Designing a minibinder against a bacterial Ltp family lipoprotein

A glutamate set among tyrosines and phenylalanines marks this largely helical site on the target, a bacterial Ltp family lipoprotein.

Target sequence: DHTPLGNSSSSSKESSSNTNNTSSTFSQQQALRSAETYLKYSAFSKKGLINQLEFEGFSNSDATYAAEHCGADWNEQAFKCAQSYLLYSSFSYKGLVDQLKFEGFTSSQAEYGASKAYK

Starting binder, 72 residues: VLEEILAILRGEGEPVSKEEFEEMLNEVMKEEDEEAMKEIEEAAKESKNKKYYVVVKRTLQRQRLRILIRNQ

Here is the predicted structure of the unmutated complex.
Amino acid sequence: DHTPLGNSSSSSKESSSNTNNTSSTFSQQQALRSAETYLKYSAFSKKGLINQLEFEGFSNSDATYAAEHCGADWNEQAFKCAQSYLLYSSFSYKGLVDQLKFEGFTSSQAEYGASKAYK
Amino acid sequence: VLEEILAILRGEGEPVSKEEFEEMLNEVMKEEDEEAMKEIEEAAKESKNKKYYVVVKRTLQRQRLRILIRNQ
Repeated sequence: DHTPLGNSSSSSKESSSNTNNTSSTFSQQQALRSAETYLKYSAFSKKGLINQLEFEGFSNSDATYAAEHCGADWNEQAFKCAQSYLLYSSFSYKGLVDQLKFEGFTSSQAEYGASKAYK
Repeated sequence: VLEEILAILRGEGEPVSKEEFEEMLNEVMKEEDEEAMKEIEEAAKESKNKKYYVVVKRTLQRQRLRILIRNQ
């Protein structure tokens, strides 16, 4: 049995890890532009914005890229959401925090937004 | 799914969690049926259940934004 083949190191299993956070694809750029436009009209939690973009048809990875690069301050987004909720209905403070968590904010973001809005 | 949403808003049948209700709404929103959206909105206004009303209002807002932005 003859060997070899020799030098085989050319592996063709690419893209098992794709961390391209300094360069963006066209689809990532499209998701980012959409995210920026959504934020112009409404406030979102990070999770809520990702869900919105996925609902529109962007992949989870592109939507996540957009939410991470859109420049949103998620604490301020929680504050804006809290203000909006208080325009629509009355809430106890705890009820407002719970509603912001339902919206997708982390506990700290929800507390920040609610405490700032509930004066 | 539309008829189930309307029954819940009218207080008919068993109540569901906010999370389950939102999932039902999102399923209907994928159909982008403006008449269904109006029907849900009107039923929510007649409902006295604050948790469902708030979820409907926010979900409709998100859907209307998605449609508006896509049609630019």

That glutamate, target E103, initially forms salt bridges with R58 and R62 on the binder's helix 4, which also meets target Y38, Y41, Y85 and Y88. The binder's helix 2 lies against target F55 and F102. Every structure and effect on binding here comes from computation, not experiment. Each trial makes substitutions in the template, the best binder design so far.

Trial 1. The substitution is E to Q at position 22, in helix 2, where the glutamate rests against target F102. It comes out ahead in the prediction and enters the template. Q22 keeps that contact, and binder V54 gains one with target F91. A neutral amide may sit more comfortably beside the ring than a negative charge does.

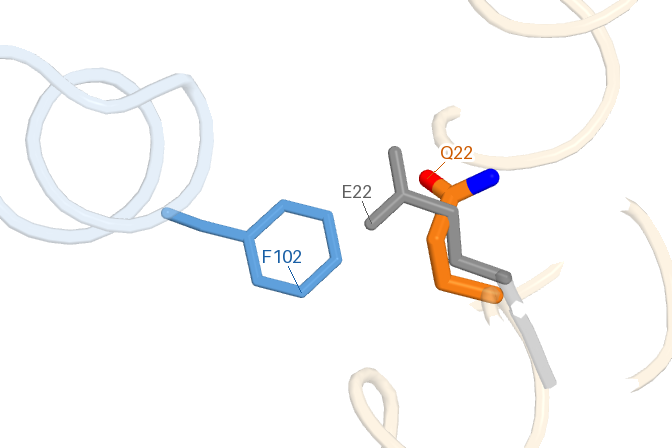
E to Q at position 22, with the old side chain gray, the new one orange and target F102 blue. The close-ups each come from a single predicted structure, whose polar contacts are dashed; the discussion ignores those that don't recur across predictions.

Trial 2. K to L at position 57, in helix 4, accompanies Q to R at position 72, the binder's last residue. K57 lies against target Y88, while Q72 grazes target Y41. The pair is computed to be strongly unfavorable and is dropped. Both new residues keep the old contacts, which neither explain the loss nor single out a culprit.

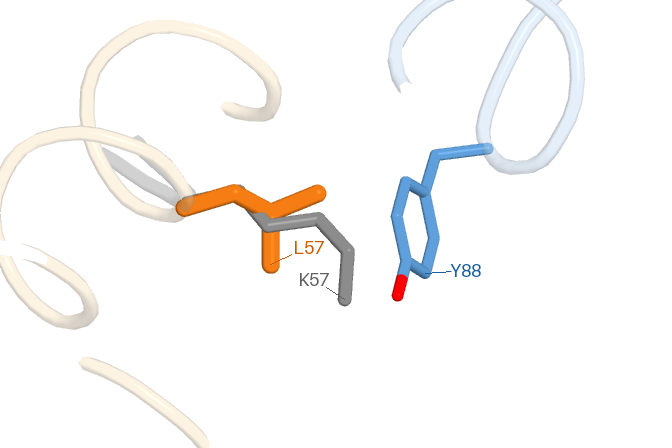
K to L at position 57, beside target Y88.

Trial 3. R to Q at position 66 replaces a helix 4 arginine that leans on target F55 and E56. The variant comes out far behind in the prediction, so R66 stays. Glutamine keeps only the F55 contact, suggesting that arginine's reach or positive charge matters near this acidic residue.

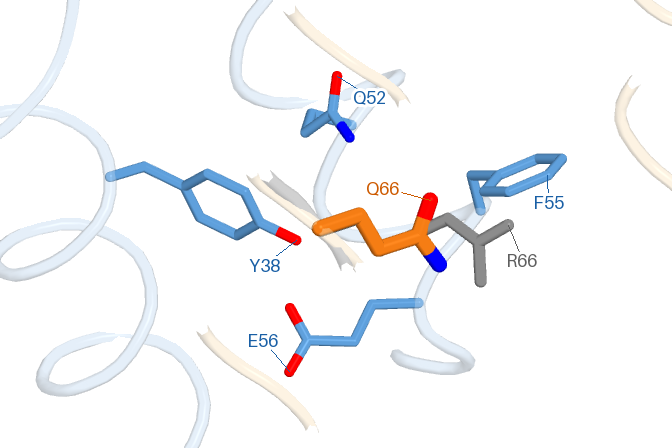
R to Q at position 66, with target Y38, Q52, F55 and E56.

Trial 4. R to K at position 62 alters a helix 4 residue that contacts target F44 and Q52 and pairs with target E103. The substitution is computed to be strongly favorable and is carried forward. Lysine gives up the salt bridge but keeps the packing and a hydrogen bond from its backbone to Q52. Binder R66 now also touches and hydrogen-bonds to Q52, perhaps because the slimmer lysine leaves it room.

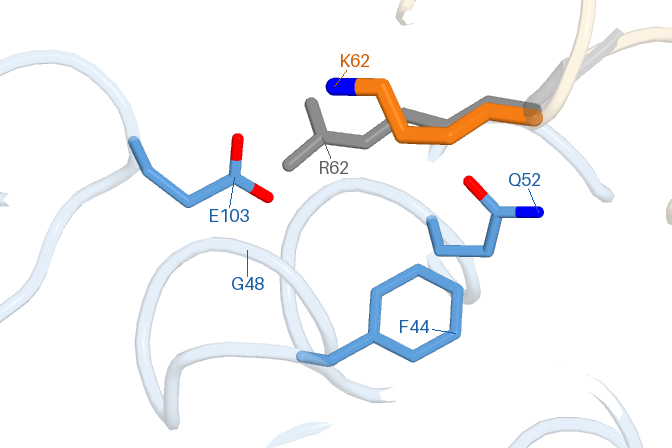
R to K at position 62, with target F44, G48, Q52 and E103.

Trial 5. E to Y at position 19 changes another helix 2 neighbor of target F102. The prediction is essentially level, and the template stands. Tyrosine meets the same ring without finding new partners, so an aromatic side chain seems to add little here.

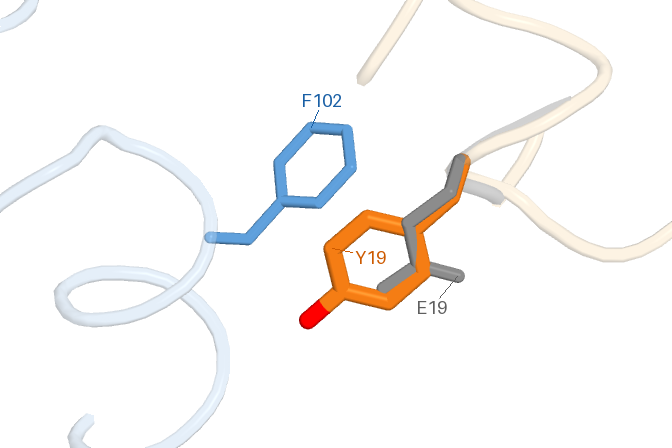
E to Y at position 19, beside target F102.

Trial 6. L to R at position 68 puts a charge late in helix 4, where leucine rests on target Y41. The effect is computed to be about neutral, and L68 remains. Arginine also lies against Y41, its hydrocarbon stem plausibly standing in for leucine.

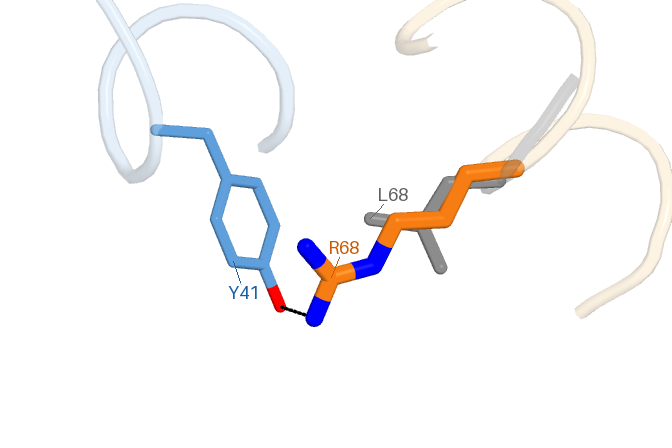
L to R at position 68, beside target Y41.

Trial 7. Q to D at position 72 replaces the terminal glutamine, which brushes target T37 and Y41. It comes out behind in the prediction and is set aside. Aspartate holds no lasting contact with the target. Its shorter reach or its charge could be responsible, though such faint contacts explain little.

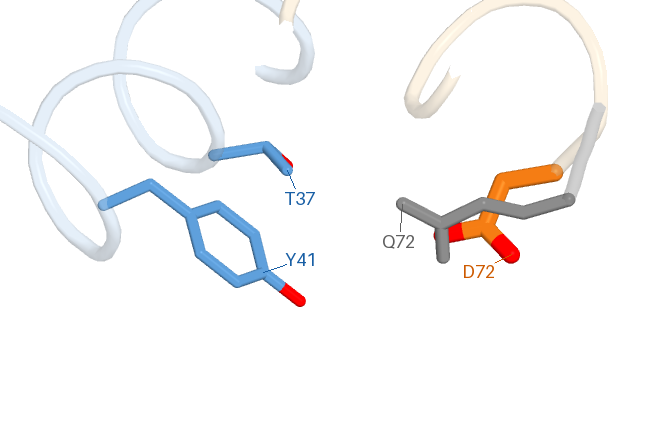
Q to D at position 72, with target T37 and Y41.

Trial 8. K to L at position 18 is combined with Q to D at position 72. From helix 2, K18 forms a salt bridge with target D98, hydrogen-bonds to Q99 and touches F102; binder Q72 skims target T37 and Y41. In the prediction, the pair comes out far behind the template. L18 keeps only F102, D72 disengages, and binder R58 loses contact with target Y85. Since D72 alone costs less, losing lysine's polar bonds probably adds to the damage.

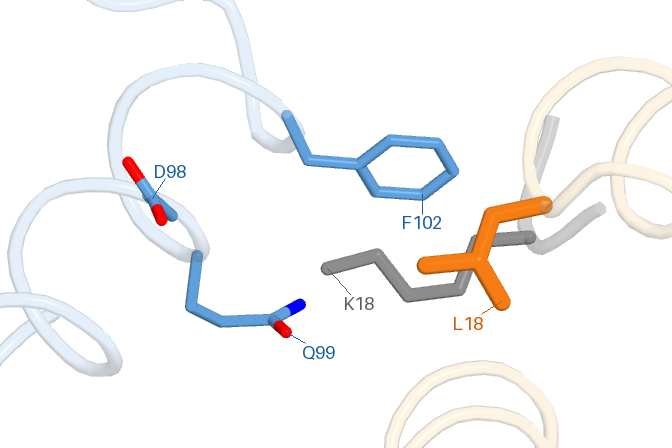
K to L at position 18, with target D98, Q99 and F102.

Trial 9. R to I at position 58 exchanges a helix 4 arginine that pairs with target E103, touches Y85 and hydrogen-bonds to S42 and the A43 backbone. This is computed to be highly unfavorable, and R58 stays. Isoleucine retains only Y85, and nearby packing shifts. Binder K62 picks up E103, so a replacement salt bridge apparently cannot make up for arginine's whole network.

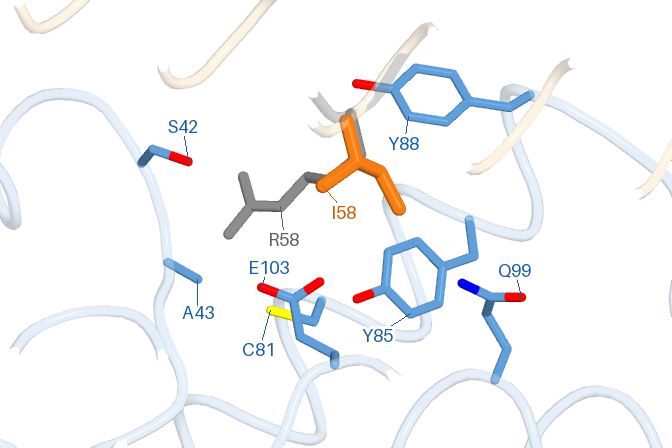
R to I at position 58, with target residues including S42, A43, Y85 and E103.

Trial 10. Helix 4 receives Y to K at position 53 and K to M at position 57. Y53 just reaches target Y88, while K57 lies against it. Together they come out ahead in the prediction, and both join the template. K53 remains peripheral, M57 spans target Y85 and Y88, and binder V54 gains Y88. Better nonpolar packing may outweigh two losses, binder R58's contact with Y85 and binder Q61's hydrogen bond to Y88, but neither substitution can be credited alone.

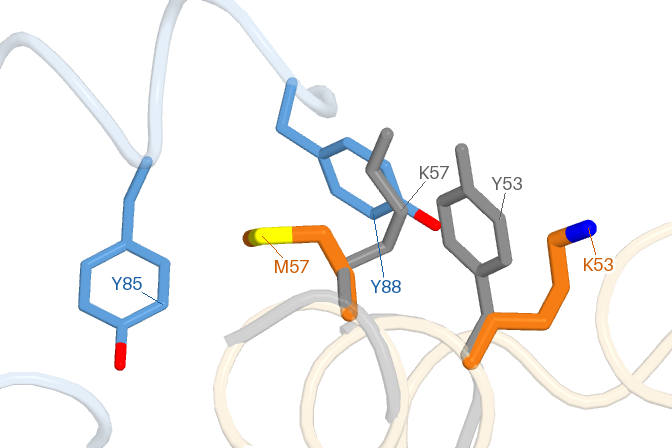
Y to K at position 53 and K to M at position 57, with target Y85 and Y88.

Trial 11. Q to M at position 22 comes with R to H at position 66. Q22 touches target F102; R66 contacts target Y38, Q52 and F55, hydrogen-bonding to Q52. The combination is computed to be very unfavorable and is discarded. M22 keeps F102, while H66 keeps F55 but trades Y38 and Q52 for a hydrogen bond to target E56. Binder K62 also loses its bond to Q52. That disruption suggests histidine is the problem, although it is not tested alone.

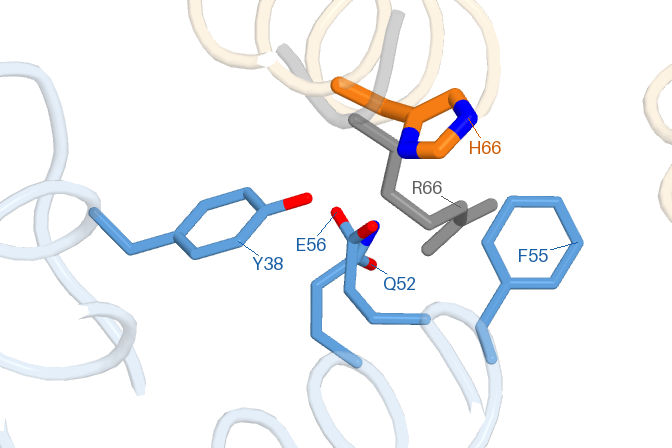
R to H at position 66, with target Y38, Q52, F55 and E56.

Trial 12. L to M at position 68 revisits the leucine on target Y41. The prediction hardly moves, leaving the template unchanged. Methionine makes the same contact, consistent with a ring that accepts various aliphatic partners.

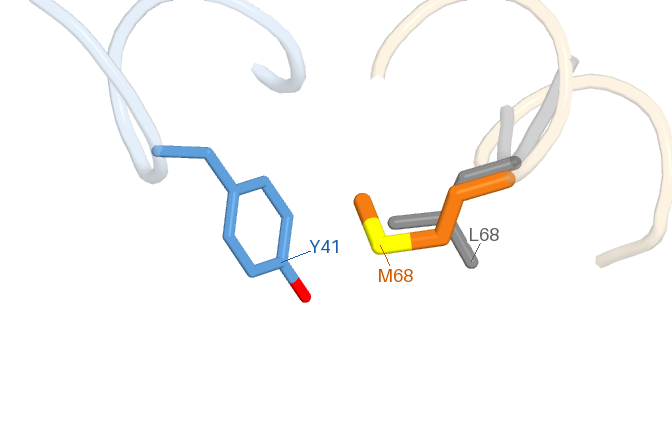
L to M at position 68, beside target Y41.

Trial 13. R to W at position 58 replaces the arginine bonded to target S42, A43 and E103. Tryptophan comes out far behind in the prediction and is not kept. It settles against target S84 and Y85, while binder M57 loses Y85 and binder K62 takes up E103. As with isoleucine, packing seems a poor exchange for arginine's polar bonds.

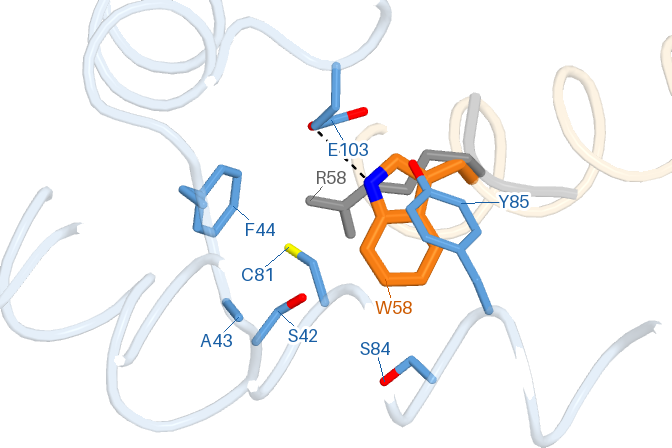
R to W at position 58, with target residues including S42, A43, S84, Y85 and E103.

Trial 14. K to L at position 50 is paired with Q to D at position 72. K50, in helix 4, hydrogen-bonds to the backbone of target S90; Q72 grazes target Y41. The result is computed to be strongly unfavorable, so the template holds. L50 only brushes target S89, D72 has no stable partner, and binder V54 and M57 each lose a tyrosine contact. The missing backbone bond plausibly compounds the cost of D72.

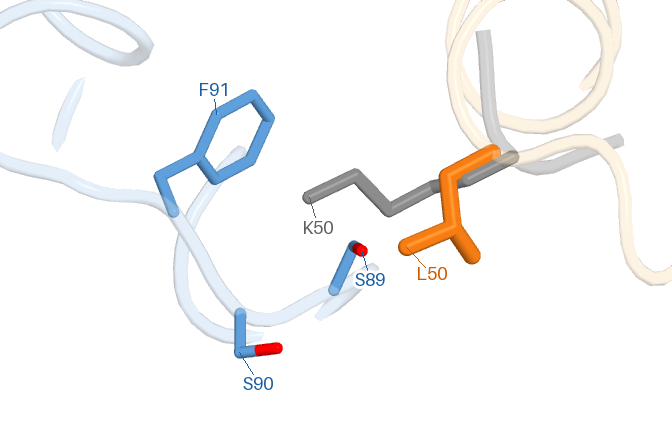
K to L at position 50, with target S89, S90 and F91.

Trial 15. K to L at position 53 changes a residue in only marginal contact with target Y88. The design comes out far behind in the prediction, and K53 is retained. Leucine makes no consistent target contact, binder V54 loses target Y88, and binder M57 loses target Y85. Position 53's own contacts cannot explain so large an effect, which may act through its neighbors.

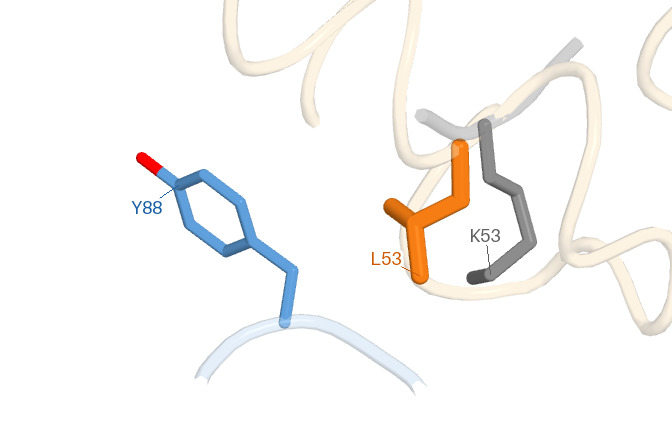
K to L at position 53, beside target Y88.

Trial 16. R to Q at position 58 and L to E at position 65 both fall in helix 4. R58 bonds to target S42, A43 and E103, and L65 rests on target Y38 and Y41. The pair is computed to be highly unfavorable and is dropped. The modelled complex is too uncertain to reveal new contacts. Disrupting arginine's network or pushing a charge against two rings could each contribute.

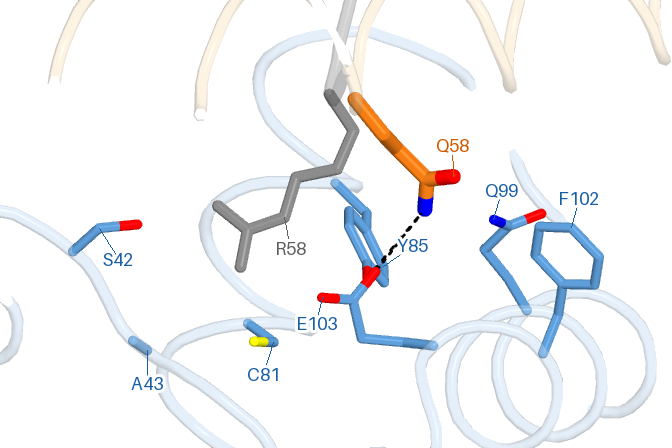
R to Q at position 58, with target residues including S42, A43 and E103.

The best design is the template from trial 10, which comes out far ahead of the start in the prediction. It carries E to Q at position 22, Y to K at position 53, K to M at position 57 and R to K at position 62.

Final sequence: VLEEILAILRGEGEPVSKEEFQEMLNEVMKEEDEEAMKEIEEAAKESKNKKYKVVVMRTLQKQRLRILIRNQ

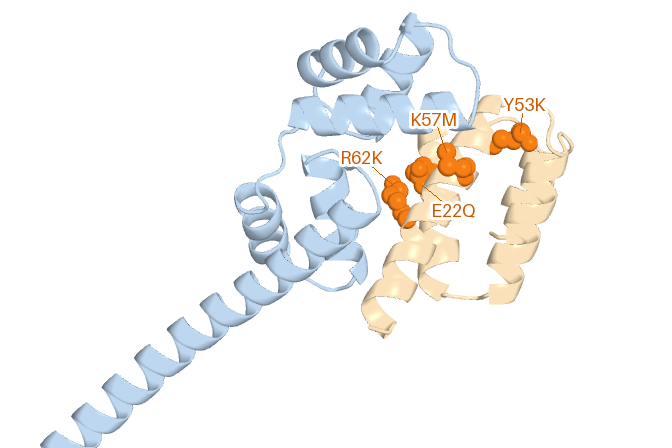
The final complex, with the target pale blue, the binder pale orange and side chains that differ from the start as orange spheres.

The predictions favor a binder that combines specific polar bonds with packing against the target's rings. On helix 4, they favor R58 for target S42, A43 and E103, K62 and R66 around target Q52, and probably K50 for the target S90 backbone. On helix 2, they prefer neutral Q22 beside target F102 and probably K18 for target Q99. Nonpolar V54 and M57 cover target Y85 and Y88, with K53 alongside, while L65 and I69 cover target Y38. Binder positions 19 and 68 tolerate the alternatives tried. The predictions argue against hydrophobic replacements for R58, shorter side chains at position 66, leucine at position 53 and aspartate at position 72.